# Fitting a helical minibinder to a bacterial HEPN domain-containing protein

The site on this bacterial HEPN domain-containing protein poses a mixed chemical problem. Aromatic and aliphatic side chains lie among acids and bases, spread over helices, strands and loops. A binder, here a 74-residue minibinder, has to cover the greasy surfaces while compensating the polar groups it takes out of water.

Target sequence: MKTPYQKLLKEGKIKIHHASAEEIKDVLKIADRDIGFAKSAIAYDWDWAFNIAYNAALSASRAYMYREGYRPASAESHKTVWSFMLLALPKEHHDRSHFFNRMRIKRNSNLYDHAGLISETEGRQIIRSAEKHIAAIKKLI

Starting binder: EADEDEEDDLAFIDLLFRALARLVRRGVPARTIPPSAAYAYYKAEDLLDRIAQLRRWRAEDEEEERRRRRRRRR

Structure prediction before any mutation:
Amino acid sequence: MKTPYQKLLKEGKIKIHHASAEEIKDVLKIADRDIGFAKSAIAYDWDWAFNIAYNAALSASRAYMYREGYRPASAESHKTVWSFMLLALPKEHHDRSHFFNRMRIKRNSNLYDHAGLISETEGRQIIRSAEKHIAAIKKLI
Amino acid sequence: EADEDEEDDLAFIDLLFRALARLVRRGVPARTIPPSAAYAYYKAEDLLDRIAQLRRWRAEDEEEERRRRRRRRR
């Protein structure tokens, strides 16, 4: 009866947002450009590649959220995007949404400590995960 | 502690340019510097646009909350 997002609406974590098709497409283009650059950046700066890939996955998720008719509230918007994606996507994508929420926490530490917290393996892992996430979102939009 | 998206976007801009400086210091192939600098500039502009949008949403959310509180008290 109600949308699957009712709890987030009631808690004020998401708001109604009427995005145009052009706005959604533009946000997806940001995700594509960013993941493309992250794949080249991994060769020389793992922190940079990690943060860019995380942001690419987040942007694609925001595009899907807009397509569903919502935006996050201004506070804690990253955390809310991942909570939204758990409700919005089929269960086969749940592990990936949980992964990005864990990466949000690691990213926060990395942004404020610029001292090489990200390994090459971690950087390559988030790039692969972001590519799969973006591809999955494009199929669902 | 609460996620501060605006502070995070500003920190990301800082990280972009500190990383660019590290590339120069590490002696990466010179041909990688101009594309990396171009991307850093582009991404910084993108993040500044996002900060402006977040500020607009914050204002909207705060106004909505004030109106809701007035309605409940009446």

All structures and effects on binding here come from prediction, with nothing measured at the bench. Each mutant is built on the incumbent, the best design so far, and its substitutions carry forward only if it improves on that design.

## Asp3Ile, Phe12Thr and Arg50Ile

With isoleucine in place of Asp3, threonine in place of Phe12 and isoleucine in place of Arg50, predicted binding drops sharply. In the incumbent, Phe12 lies against target Asn51, Ile52, Asn55 and Leu111, while binder Arg50 hydrogen-bonds to target Asn55 and binder Asp3 has no stable partner. The mutant cannot be placed reliably, so lost aromatic packing is only one possible cause.

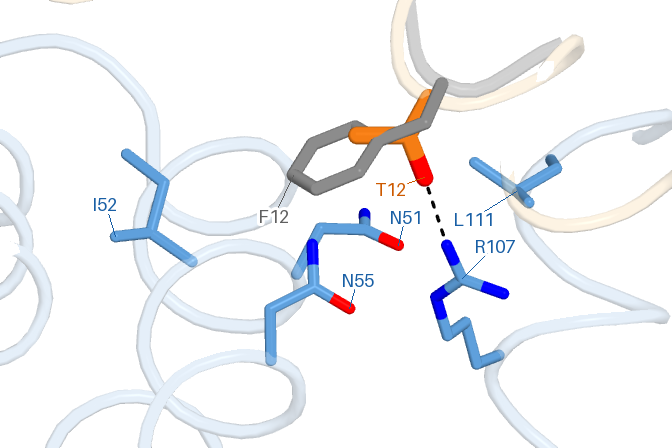
Threonine in place of Phe12 near target Asn51, Ile52 and Leu111, with the old side chain gray, the new one orange and target residues blue. In every panel, a dashed line is a polar contact in that particular model; the text follows the consensus of the predictions, so the two can differ.

## Tyr42His

Here's what histidine in place of Tyr42 does: it leaves predicted affinity about unchanged. The tyrosine rests on target Arg33 and hydrogen-bonds to it, whereas histidine makes no lasting contact. That pairing seems dispensable, and the incumbent stays.

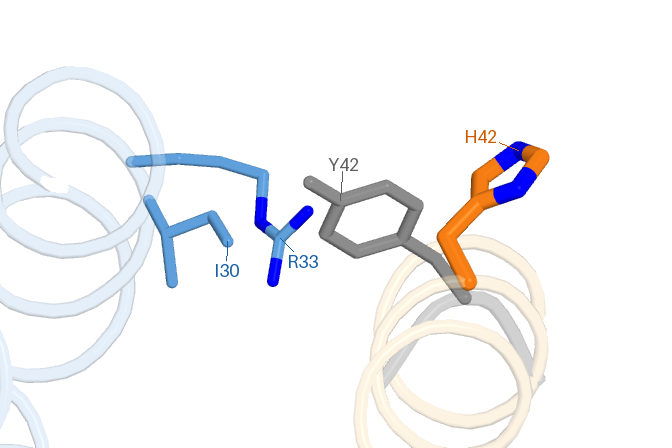
Histidine in place of Tyr42, beside target Ile30 and Arg33.

## Ala19Leu, Leu47Asp and Glu64Val

Leucine in place of Ala19, aspartate in place of Leu47 and valine in place of Glu64 yield a much looser binder in the model. Beforehand, Ala19 sits against target Trp48, binder Leu47 grazes target Asn55, and binder Glu64 pairs with target Lys15. No dependable pose emerges afterwards. Crowding of the tryptophan, an awkwardly placed charge or the lost salt bridge could each contribute.

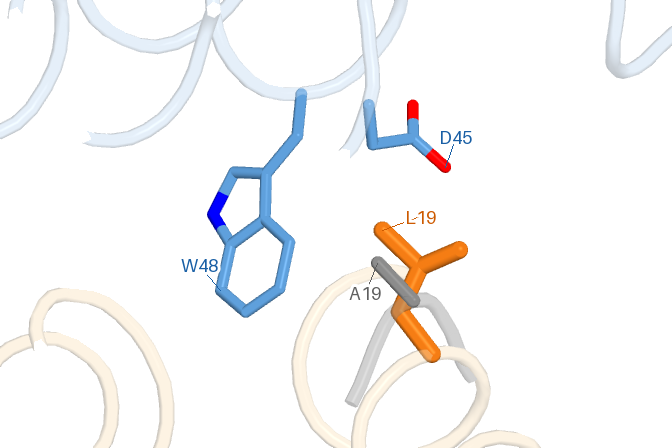
Leucine in place of Ala19, beside target Asp45 and Trp48.

## Asp8Asn, Ala11Leu and Arg50Leu

With asparagine in place of Asp8 and leucine in place of both Ala11 and Arg50, modelled binding falls steeply. The incumbent's Asp8 forms a salt bridge with target Arg107 and a hydrogen bond with target Tyr112, and its Ala11 tucks against target Leu111 and Tyr112. Removing charge and adding bulk may disrupt this patch, but the mutant's placement is too uncertain to tell.

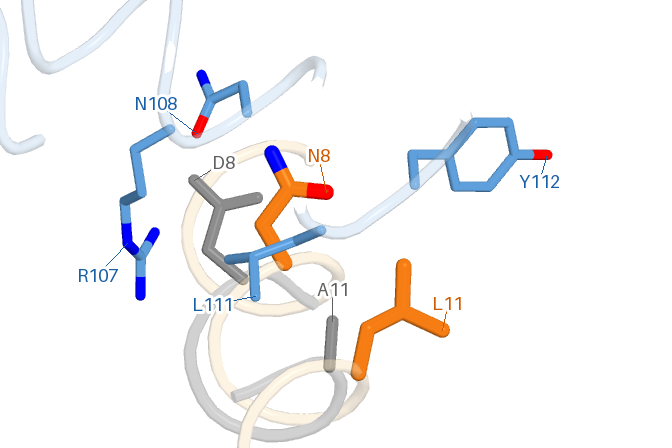
Asparagine in place of Asp8 and leucine in place of Ala11, near target Arg107, Leu111 and Tyr112.

## Ala19Gly

Here's what glycine in place of Ala19 does: it raises predicted affinity, making this the new incumbent. The alanine presses on target Trp48, while glycine only brushes target Trp48 and Asp45. The backbone of binder Leu16 gains a hydrogen bond to that tryptophan, although binder Phe12 loses touch with target Leu111. Glycine usually costs helix stability, but removing the methyl plausibly lets the indole settle closer.

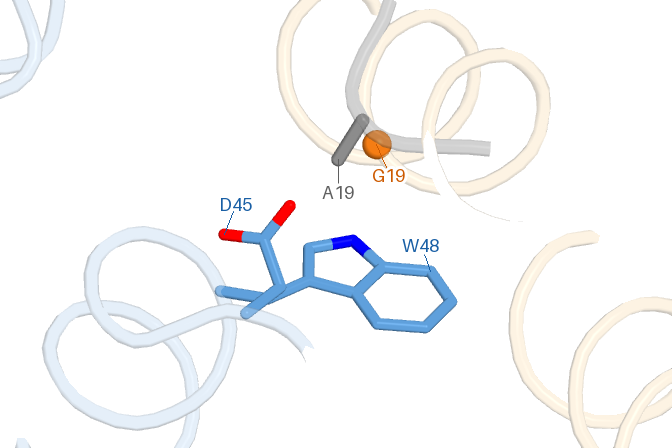
Glycine in place of Ala19, beside target Asp45 and Trp48.

## Asp5Glu, Leu15Ile and Arg22Gln

Glutamate in place of Asp5, isoleucine in place of Leu15 and glutamine in place of Arg22 yield a binder predicted to be looser. Glu5 still hydrogen-bonds to target Ser77 but loses the aspartate's bond to its backbone. Binder Ile15 keeps target Leu111 and gives up target Trp48, and binder Gln22 loses the salt bridge to target Asp45. Any of these losses could matter.

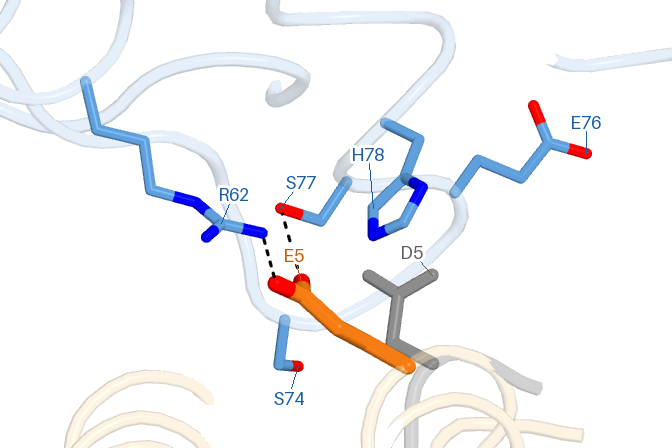
Glutamate in place of Asp5, near target Glu76, Ser77 and His78.

## Ala11Trp

With tryptophan in place of Ala11, computed binding drops a long way. Alanine touches target Leu111 and Tyr112, but the indole keeps only the leucine, and binder Glu7 and Asp8 lose their hydrogen bonds to target Tyr112. The large ring probably props the helix away from that tyrosine.

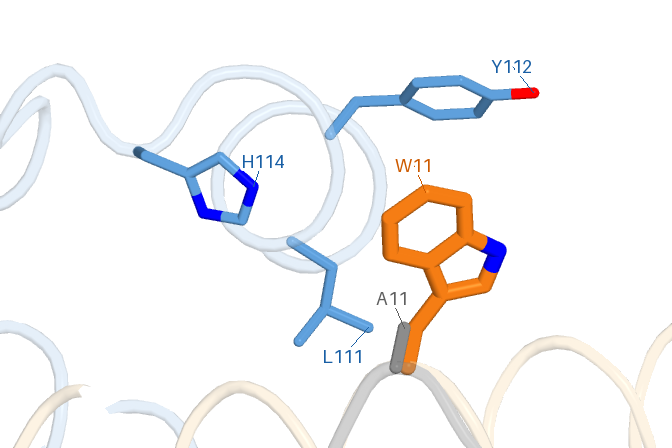
Tryptophan in place of Ala11, near target Leu111, Tyr112 and His114.

## Leu15Ala, Arg22Glu and Asp61Tyr

Here's what alanine in place of Leu15, glutamate in place of Arg22 and tyrosine in place of Asp61 do: they greatly lower predicted affinity. There is no trustworthy pose to inspect. Judging from the incumbent, Ala15 would cover less of target Trp48 and Leu111, binder Glu22 would face a like charge in target Asp45, and binder Tyr61 would forfeit the salt bridge to target Arg71.

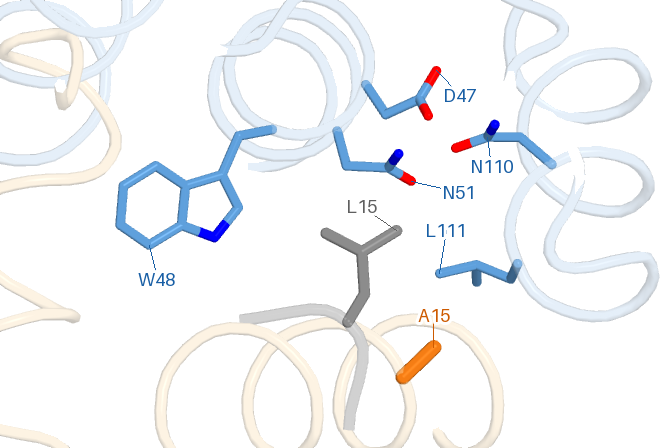
Alanine in place of Leu15, laid onto the incumbent's pose near target Trp48, Asn51 and Leu111.

## Asp5Glu, Leu20Met and Leu23Lys

Glutamate in place of Asp5, methionine in place of Leu20 and lysine in place of Leu23 yield a looser binder in the prediction. Glu5 trades hydrogen bonds with target Ser77 for a salt bridge to target Arg62, and binder Met20 stays on target Trp48. Binder Lys23 pairs with target Asp45 but abandons target Tyr44 and Trp48, while binder Arg26 and Val28 also lose that tyrosine. The new ion pairs apparently do not repay these losses.

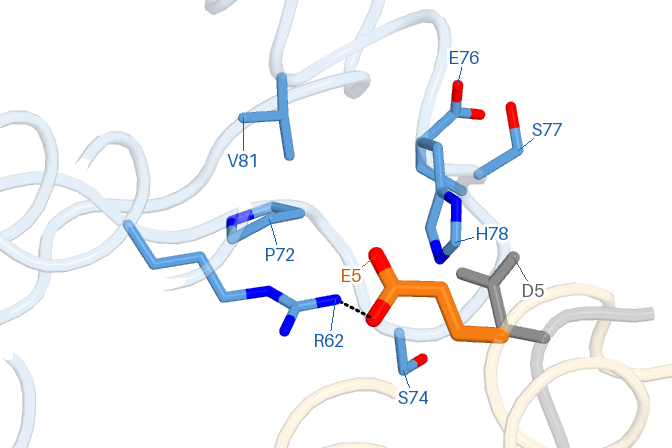
Glutamate in place of Asp5, near target Arg62, Ser77 and His78.

## Tyr39Met

With methionine in place of Tyr39, binding drops in the model. Tyrosine hydrogen-bonds to target Asp34 and lies across target Asp34, Phe37 and Ile52. Methionine retains only the phenylalanine, and small gains elsewhere do not seem to replace the ring and hydroxyl.

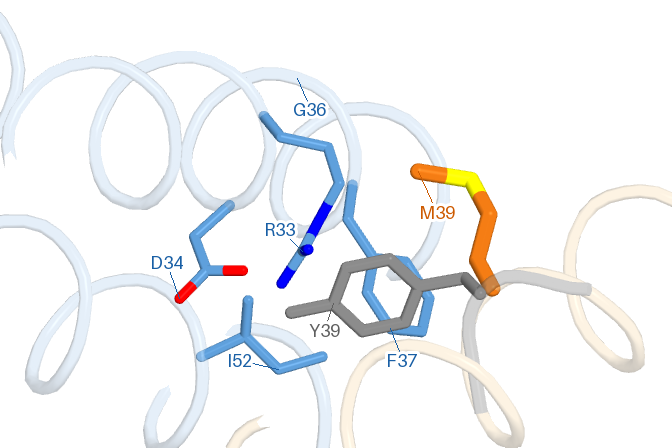
Methionine in place of Tyr39, near target Asp34, Phe37 and Ile52.

## Asp5Leu

Here's what leucine in place of Asp5 does: it lowers computed affinity severely. Leucine lies along target Glu76, Ser77 and His78 but cannot make the aspartate's hydrogen bonds to the serine, which probably leaves polar groups unsatisfied. Farther along, binder Leu16 loses its backbone hydrogen bond to target Trp48, and binder Leu20 comes off that ring.

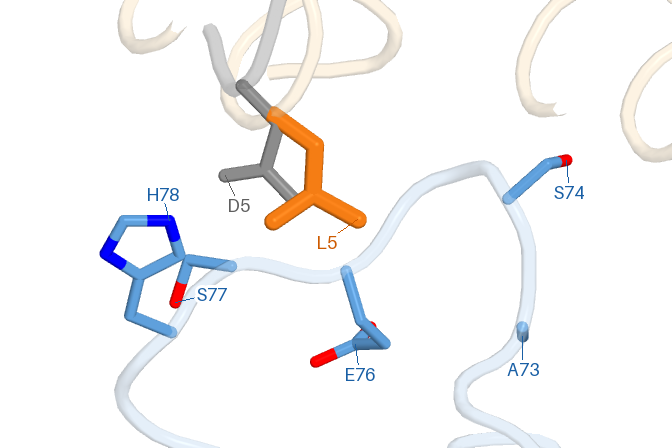
Leucine in place of Asp5, near target Glu76, Ser77 and His78.

## Glu4His, Phe12Met and Leu15Phe

Histidine in place of Glu4, methionine in place of Phe12 and phenylalanine in place of Leu15 yield a binder predicted to be tighter, and all are carried forward. Phe15 keeps the leucine's contacts with target Trp48 and Leu111 and adds target Asp47 and Asn51. Binder Met12 holds target Asn51 and Ile52 but releases target Asn55. Position 4 only skims the target, before and after.

Nearby, binder Asp5 exchanges its hydrogen bonds with target Ser77 for a salt bridge to target Arg62, binder Asp8 bonds to target His78, and binder Ala2 meets target Tyr112. The backbone bond from binder Leu16 to target Trp48 disappears. The broader reach of Phe15 is an attractive explanation, but no substitution is tested alone.

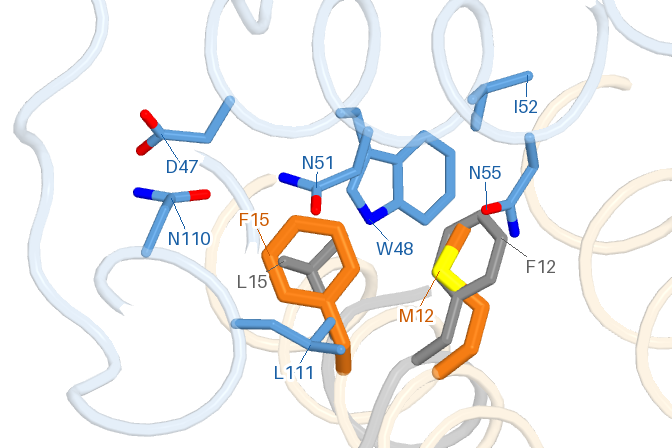
Phenylalanine in place of Leu15 and methionine in place of Phe12, near target Trp48, Asn51, Ile52 and Leu111.

## Asp3Ser, Tyr39Arg and Glu64Asp

With serine in place of Asp3, arginine in place of Tyr39 and aspartate in place of Glu64, predicted binding holds roughly steady. Asp3 by now bonds to target Arg104 and Asn108, and serine loses both. Binder Arg39 keeps target Phe37 and reaches target Ser40 but leaves target Asp34 and Ile52, while binder Asp64 loses the salt bridge to target Lys15. Binder Leu16 regains its bond to target Trp48, yet the contacts do not really explain the even result.

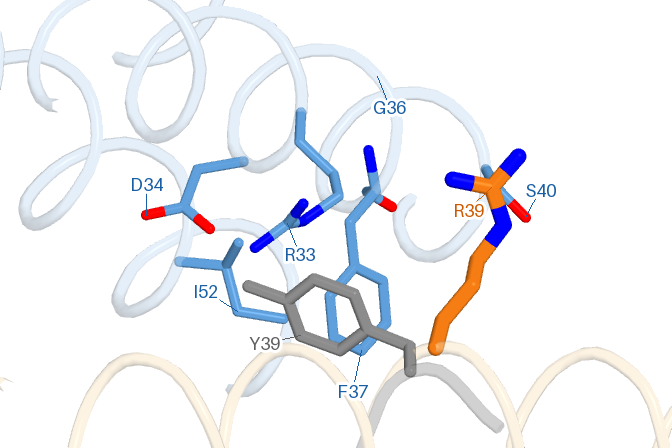
Arginine in place of Tyr39, near target Asp34, Phe37 and Ser40.

## Asp61Gln

Here's what glutamine in place of Asp61 does: it cuts modelled affinity drastically. Aspartate makes a salt bridge with target Arg71 and hydrogen-bonds to the backbone and side chain of target Ser74. Glutamine merely leans on the serine, suggesting that this spot needs a short, charged acceptor.

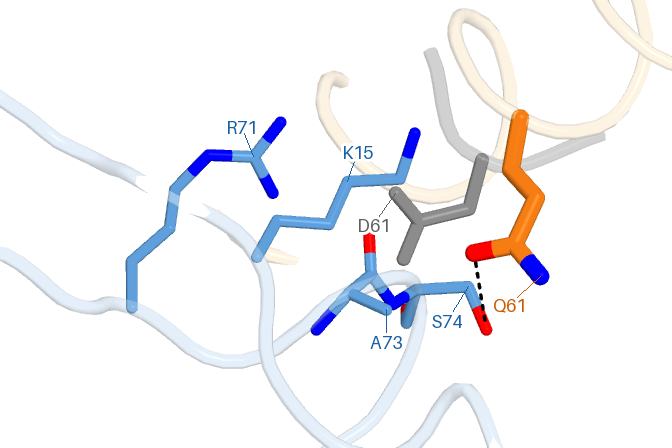
Glutamine in place of Asp61, near target Lys15, Arg71 and Ser74.

## Arg71Gly

Glycine in place of the binder's own Arg71 yields a design predicted to be about equivalent to the incumbent. Neither residue has a persistent target contact, which probably explains the indifference.

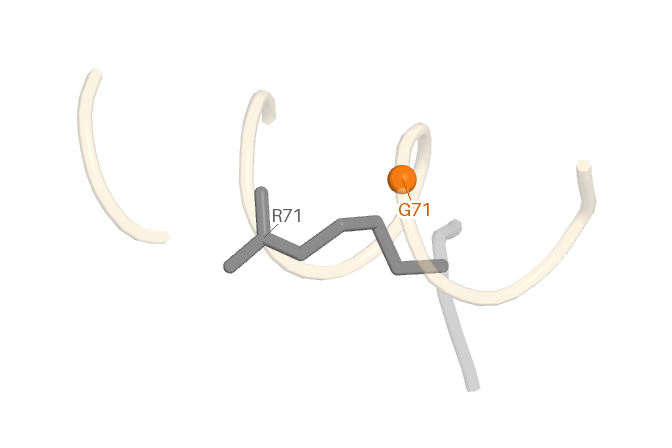
Glycine in place of binder Arg71, with no target residue close enough to draw.

## Pro35Glu

With glutamate in place of Pro35, computed binding stays about level. Proline grazes target Phe37, and glutamate only brushes target Phe37 and Ser40, so the position looks peripheral. A new hydrogen bond from binder Arg18 to the backbone of target Leu111 brings no evident benefit.

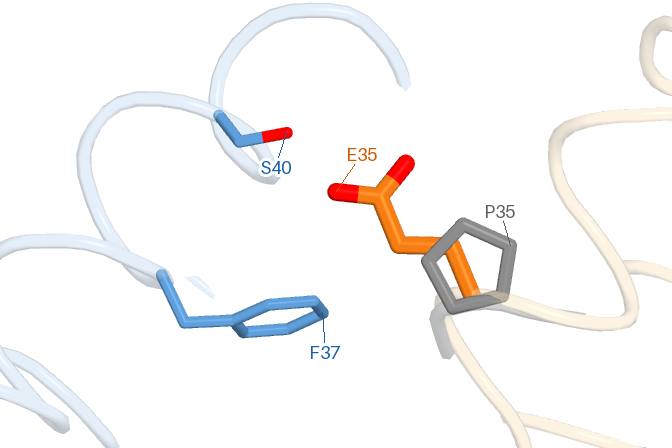
Glutamate in place of Pro35, beside target Phe37 and Ser40.

## What this target wants

The best design carries His4, Met12, Phe15 and Gly19. It is predicted to bind far better than the starting design, with a confidently modelled interface.

Final binder: EADHDEEDDLAMIDFLFRGLARLVRRGVPARTIPPSAAYAYYKAEDLLDRIAQLRRWRAEDEEEERRRRRRRRR

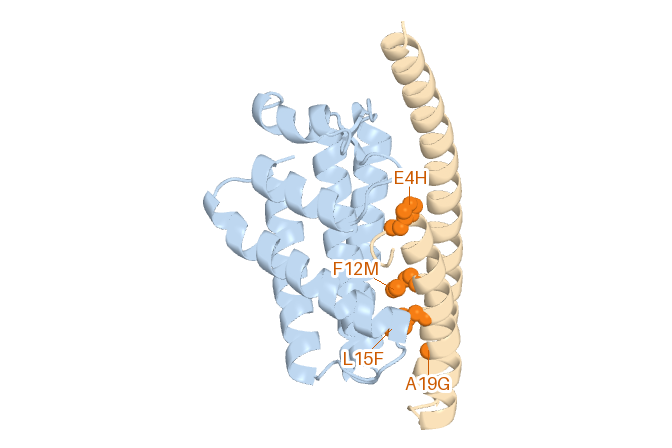
The final complex, with the target pale blue, the binder pale orange and side chains that differ from the start as orange spheres.

On the binder's first helix, the predictions favor a hydrophobic face of Met12, Phe15, Leu16, Leu20 and Leu23 over target Tyr44, Trp48, Ile52 and Leu111. They favor small residues where the helix comes close: alanine at 11 and glycine at 19. Charged residues flank this face, with binder Asp5 and Asp8 meeting target Arg62 and Arg107, and binder Arg22 and Arg26 meeting target Asp45.

On the second helix, they favor aspartate at 61 for target Arg71 and Ser74. Tyrosine at 39 is preferred to methionine, though arginine is tolerated alongside other substitutions. Binder positions 35, 42 and 71 accept the changes tried. The clearest things to avoid, each very costly alone in the model, are a bulky ring at 11, a greasy side chain at 5 and a neutral amide at 61.